User: The target is Peptidase E from Brumimicrobium, possibly one domain of it: MKLKLFFLSFIFLLAFQSQAHEFYFSFAEMQYNDSAKKFEISLEVTGHDFEAYLKDKEINIPKLEDCKDNPIYLNIIQNEIKEGFKILVEDREITLNIVGMDINDNDQVVFFLTSSKIEKPENIDIQYNLLMDFFPLQQNKLTLFTPEGKKFVTFINTRFNRTVAL

The starting nanobody, numbered sequentially, is: QVQLVESGGGLVQAGGSLRLSCAASGIPYLFRSMAWYRQDPGKQRALVARIIGFTLTNYDDSVKGRFTISRDNAKNTVHLQMNSLKPEDTAVYYCNAETFSDEHDYWGQGTQVTVSS

Predicted complex (target, then binder):
């Protein structure tokens, strides 16, 4: 009796810790650069979450550390990011290009993107559903830098399209 | 134009602490990275600590465990917490901000850190 209760308590504790890791986050920071006439985006994800997502999609690339300087693997990564992060102006998607990435030993990855040249729109539509197909509880958090200050927007599986003013 | 303004340098005894701050003035723009470099007389600037994107940090091996770089997102400010200071940490410290353009970094004017025995 007591040993079975101890085993059940131990299993419950393991399950509780597993559930505590069900919340997943990515963070995007974005601005419109008036001098360059481009959007500039940094997009931070957990490295193993992004690698697990790619594996689930059967996209075979090396470890992210080995992709940093390889244009073939960067292009593969870019295409997956563009599926999960889009900027639209009047229903037209703006072209985004990866211009770099960084990764450290602490499982943190940042992707840097710029848009093609575009005159500053008043409003943009953002689709930010990155990783949500694999992690239904993924929360994607955007900080938009504007001349009036910062705007904070959270995207979730049931609401991943938002309109924001610049 | 972005201007970087450093503060928090000074004289401190070995084993002490200082907190450097770097505020980006003019326009609150997003950078690819913000960093602290040090310069010894007659040498090129050397990386001490860098924060990339939101939370990604890199440190020179000589400062790991003693220095912490952090970002204050509300104030567009980066900090370097310098603990367990050694006389070897004496240098001019510069703030750097890397833009998304390969042609344009911003640099502060530097702040002196002096650690006495």

How does it sit?

Advisor: It lies across the target's strands. In CDR1, Y29 and L30 touch target Q31, and R32 meets target F112. CDR2 covers target D102 and V110 and hydrogen-bonds to E44, while F100 in CDR3 rests against target E40, I41, F112 and T114. All structures and binding changes here are computed, not measured.

User: Should I prioritize Y29D, L30S and S33I? The first two residues contact target Q31; S33 has no steady partner.

Advisor: Yes, predicted binding rises, making this the parent. The pose shifts: D29 forms a salt bridge with target K38, despite nearby E40, S30 hydrogen-bonds to target Q31 and E40, and I33 meets target D102 and F112. Binder R32 bonds to target V99's backbone and R50 pairs with target D102, while CDR2 loses its backbone bonds to E44. Better polar matching probably helps, though the substitutions share the credit.

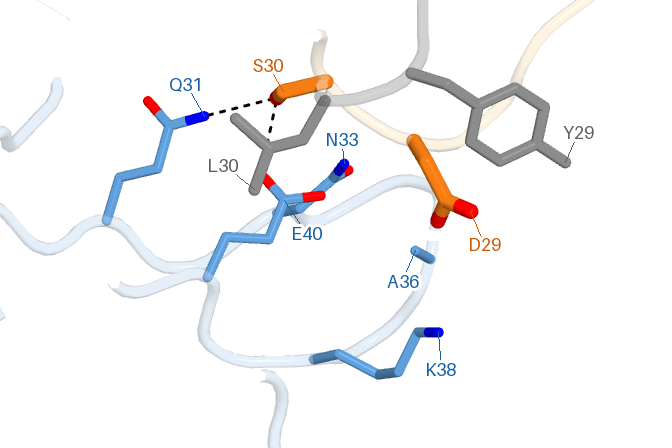
L30S and Y29D near target Q31, K38 and E40, old binder overlaid on the new pose, with old side chains gray, new orange and target residues blue. Throughout, dashed lines are the polar contacts of just the one model drawn; the text follows the consensus of the predictions, so the two can differ.

User: Is P28I with G53Q a downgrade? P28 contacts target N33 and S35; G53 grazes target E29, S42 and F112.

Advisor: No, it is a predicted lateral move, so the parent stays. Q53 hydrogen-bonds to target S42, but I28 loses the backbone bond to target N33, perhaps cancelling the gain.

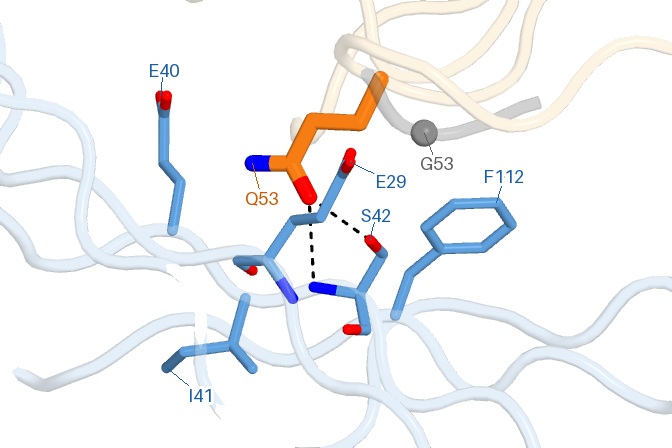
G53Q near target E29 and S42.

User: Which way does affinity move with D29H and R32W? D29 pairs with target K38; R32 contacts target V99 and F112.

Advisor: Sharply downward in the prediction, with no reliable pose. Losing the acid and arginine probably removes two polar anchors.

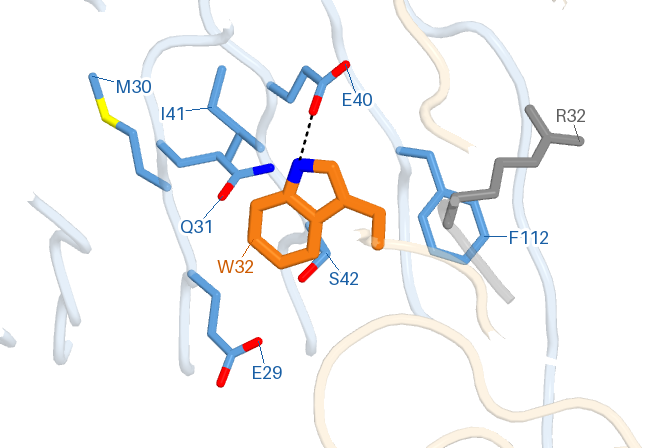
R32W near target E40 and F112.

User: Should I prioritize I52M, G53L and T55K in CDR2? I52 touches target D102, V110 and F112, G53 makes little contact, and T55 hydrogen-bonds to target E29.

Advisor: No, predicted binding falls steeply. M52 retains target V110 and F112, but L53 adds little and K55 finds no steady partner. F54 also loses its backbone bond to target E29, suggesting a displaced loop.

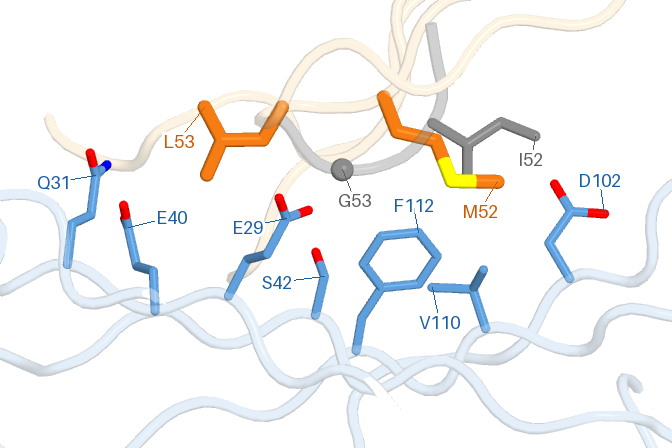
I52M and G53L near target E29, V110 and F112.

User: Is I52R with F100M a downgrade? Both original residues lie against target F112.

Advisor: Yes, a large predicted one. R52 gains a salt bridge with target D102 but leaves V110 and F112, and M100 loses target I41. The charge pair apparently cannot replace that hydrophobic packing.

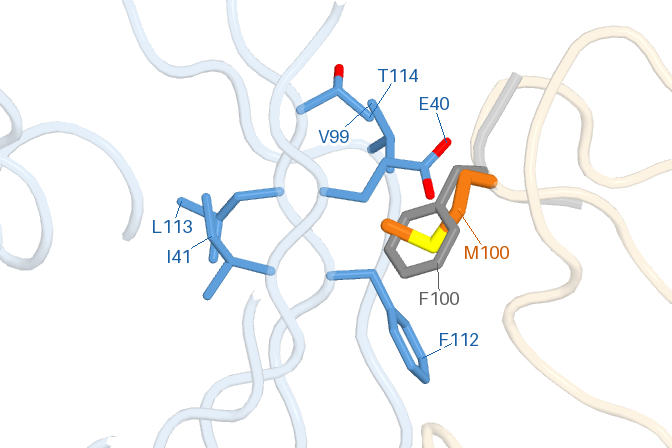
F100M near target I41, F112 and T114.

User: Where does affinity go with P28A and E103N? P28 touches target N33 and S35; E103, in CDR3, skims target V99.

Advisor: Upward in the prediction, and this becomes the parent. A28 keeps proline's contacts, and N103 only brushes target V99 and G100. Contacts hardly explain the gain; shedding a negative charge near an acidic face may help.

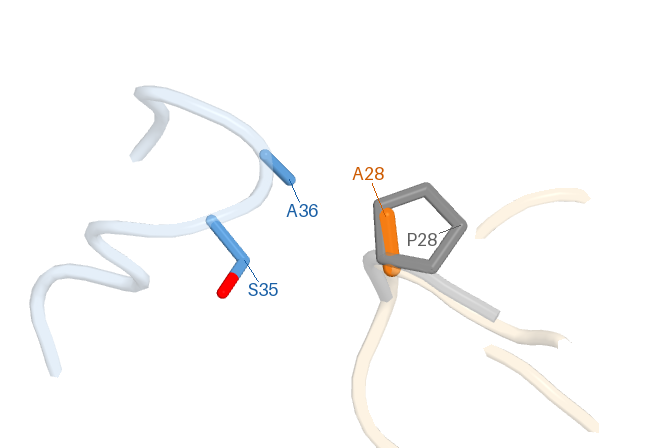
P28A near target S35 and A36.

User: Should I prioritize A28D with T55V? A28 contacts target N33 and S35; T55 bonds to target E29.

Advisor: No, predicted binding falls. D28 keeps its contacts and adds target A36. V55 still touches target E29 but loses both hydrogen bonds, the likelier cost, since valine has threonine's shape without its hydroxyl.

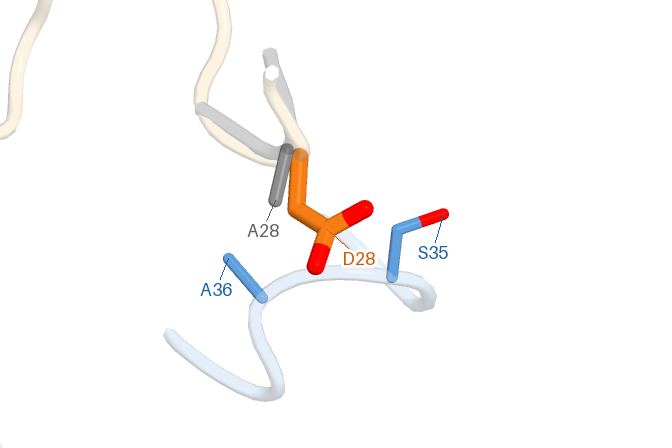
A28D near target S35 and A36.

User: Is S30Y with R32P a downgrade? S30 bonds to target Q31, N33 and E40; R32 to target V99's backbone.

Advisor: Yes, a severe one as modelled. The pose shifts, Y30 lies against target E40, V99 and T114, and P32 keeps only target F112. Those hydrogen bonds and D29's salt bridge vanish, suggesting bulk cannot replace CDR1's polar network.

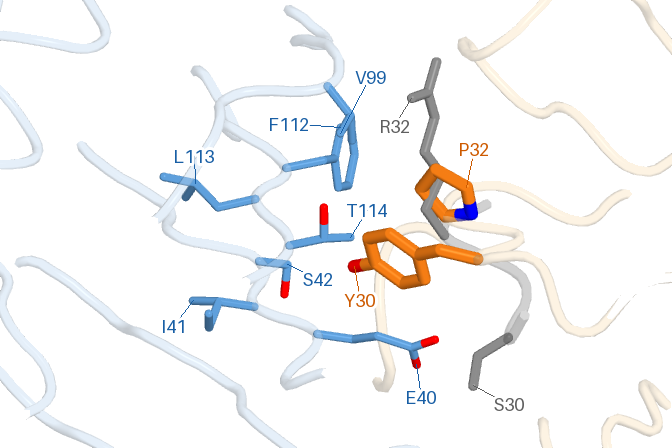
S30Y and R32P near target E40, V99 and F112.

User: How does affinity move with L56W, F100S and N103D? L56 touches target Q108, F100 covers the patch around target F112, and N103 grazes target V99 and G100.

Advisor: Far downward in the prediction, and no dependable pose emerges. Losing F100's ring is a plausible cause, though added bulk or charge could contribute.

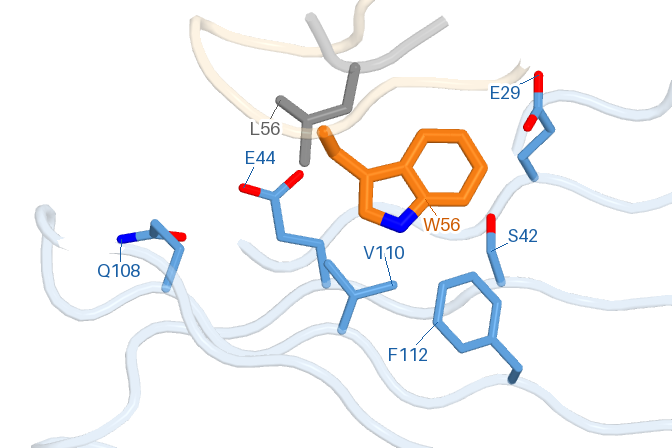
L56W near target E44, Q108 and V110.

User: Should I prioritize R32P, R50N and N58I? The arginines hold target V99 and D102; N58 brushes target N104 and N106.

Advisor: No, predicted binding drops greatly, leaving the pose uncertain. Removing two arginines probably costs both their bonds and their attraction to this acidic surface.

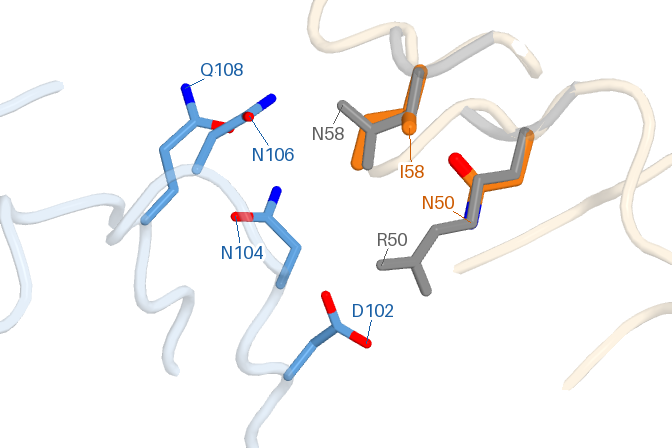
N58I and R50N near target D102, N104 and N106, overlaid on the parent's pose.

User: Is I52V with G53L a downgrade? I52 contacts target V110 and F112; G53 scarcely reaches target E29 and S42.

Advisor: Yes, a large predicted one. V52 keeps both partners and L53 settles against target E29 and S42, while A28 loses target S35. These contacts don't explain so big a drop, though leucine may suit that polar spot poorly.

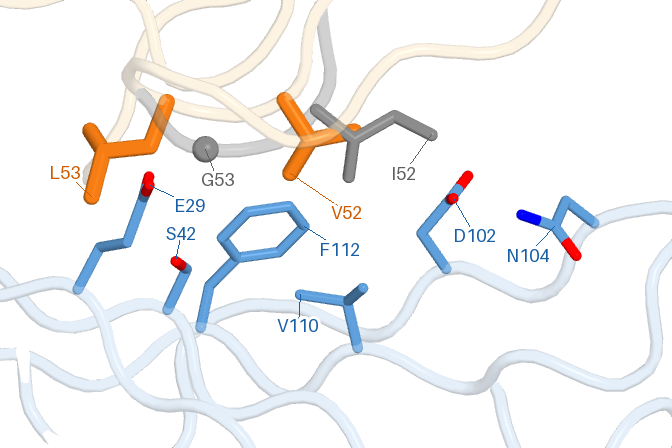
I52V and G53L near target S42, V110 and F112.

User: Which way does affinity go with R32L and N58L? R32 engages target V99 and F112; N58 hardly touches the target.

Advisor: Steeply downward in the prediction, without a trustworthy pose. Leucine's side chain cannot hydrogen-bond to target V99, so R32L is the stronger suspect.

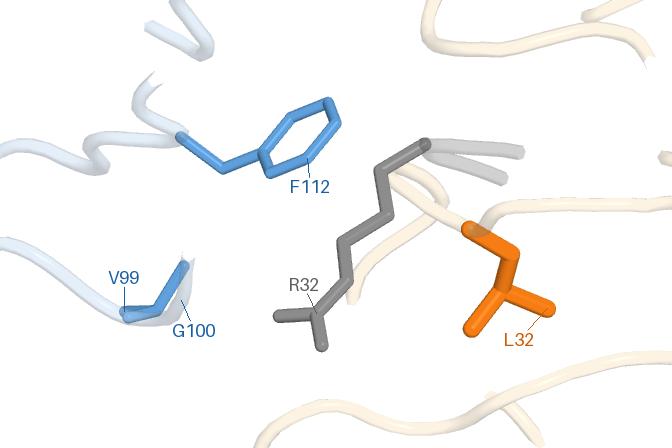
R32L near target V99, G100 and F112.

User: Should I prioritize F54S, L56K and F100Y? F54 contacts target E29, Q31 and F145, L56 meets target Q108, and F100 sits by target I41 and F112.

Advisor: No, predicted binding falls heavily, and no pose is convincing. All three become more polar, which may weaken packing on both sides of the site.

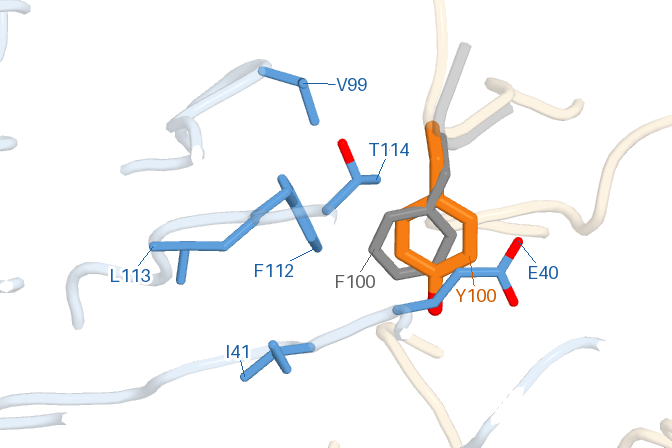
F100Y near target I41, F112 and T114, overlaid on the parent's pose.

User: Is D29T with I33A a downgrade? D29 pairs with target K38; I33 touches target D102 and F112.

Advisor: Yes, a major one as computed. T29 trades the salt bridge for a hydrogen bond to target N33, and A33 has no steady contact. A28 and S30 lose backbone bonds too, so CDR1 seems to loosen as a unit.

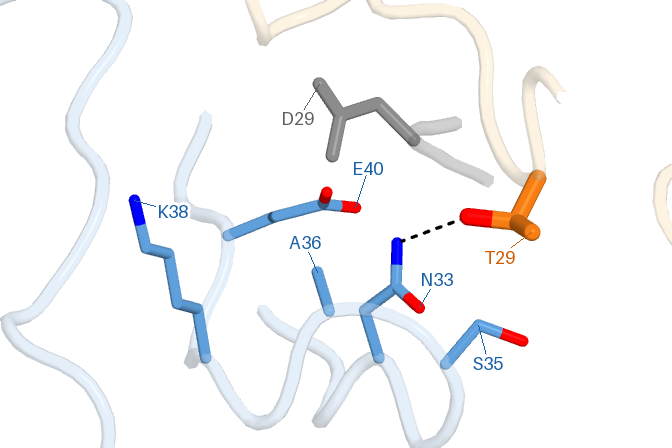
D29T near target N33, K38 and E40.

User: Where does affinity move with S30K, R32K and I52F? S30 bonds to target Q31, N33 and E40; the others flank target F112.

Advisor: Far downward in the prediction. In a shifted pose, K30 has no steady partner, K32 pairs with target E29, and F52 moves toward target I41 and V99. Keeping positive charge apparently does not preserve the fit.

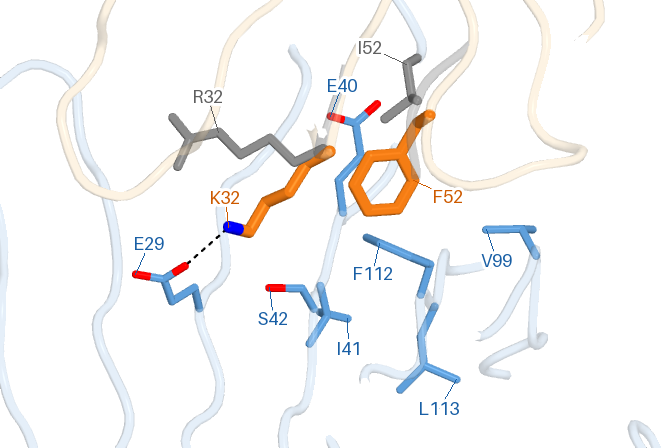
I52F and R32K near target E29, I41 and F112, with the old binder overlaid on the new pose.

User: Should I prioritize I33T, G53Q and F54L? I33 contacts target D102 and F112, G53 grazes target S42, and F54 touches target E29, Q31 and F145.

Advisor: No, predicted binding falls sharply. Q53 bonds to target E40 and S42, but T33 loses target D102, L54 loses target Q31, and D29's salt bridge breaks. Since an earlier candidate tolerates Q53, the other two substitutions look more responsible.

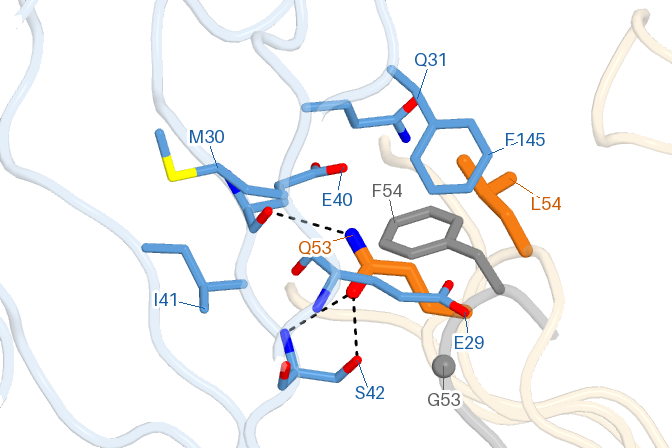
G53Q and F54L near target E29, S42 and F145.

User: Is I52H with N103F a downgrade? I52 lies on target V110 and F112; N103 skims target V99 and G100.

Advisor: Yes, a large predicted one. F103 makes fuller contact with target V99 and G100, but H52 only grazes isoleucine's partners, probably sacrificing more valuable packing.

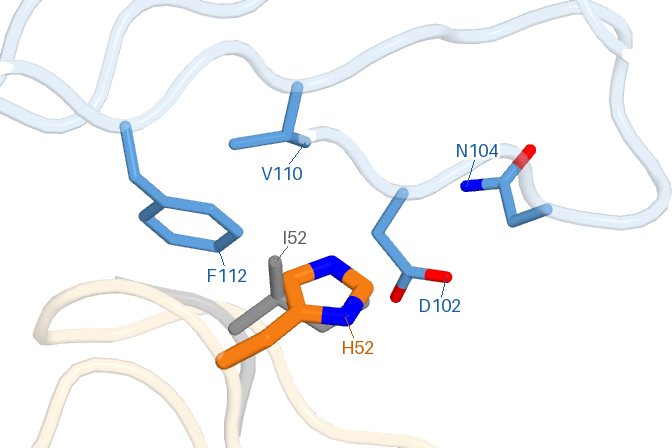
I52H near target D102, V110 and F112.

User: Which design is best overall?

Advisor: The predictions favor the parent carrying P28A, Y29D, L30S, S33I and E103N, whose interface is modelled with confidence: QVQLVESGGGLVQAGGSLRLSCAASGIADSFRIMAWYRQDPGKQRALVARIIGFTLTNYDDSVKGRFTISRDNAKNTVHLQMNSLKPEDTAVYYCNAETFSDNHDYWGQGTQVTVSS

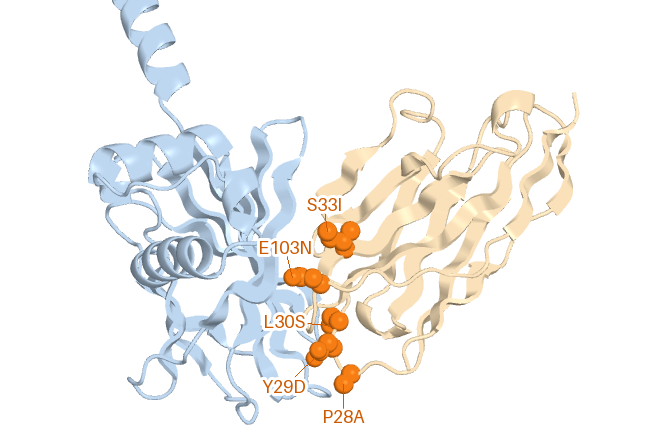
The final complex, target pale blue and binder pale orange, with side chains differing from the start as orange spheres.

User: What does this target want from a binder?

Advisor: The predictions favor hydrophobic packing around target F112, supplied by binder I33, I52 and F100, with F54's ring against target F145. Polar anchors surround it: an acid at binder position 29 for target K38, a small hydroxyl at 30 for target Q31, N33 and E40, arginines at 32 and 50 for target V99's backbone and D102, and threonine at 55 for target E29.

They favor alanine at 28 with neutral asparagine at 103, and disfavor bulk at 30, leucine at 53, and replacing R32, I52 or F100. Every candidate combines substitutions, so these individual preferences remain inferences.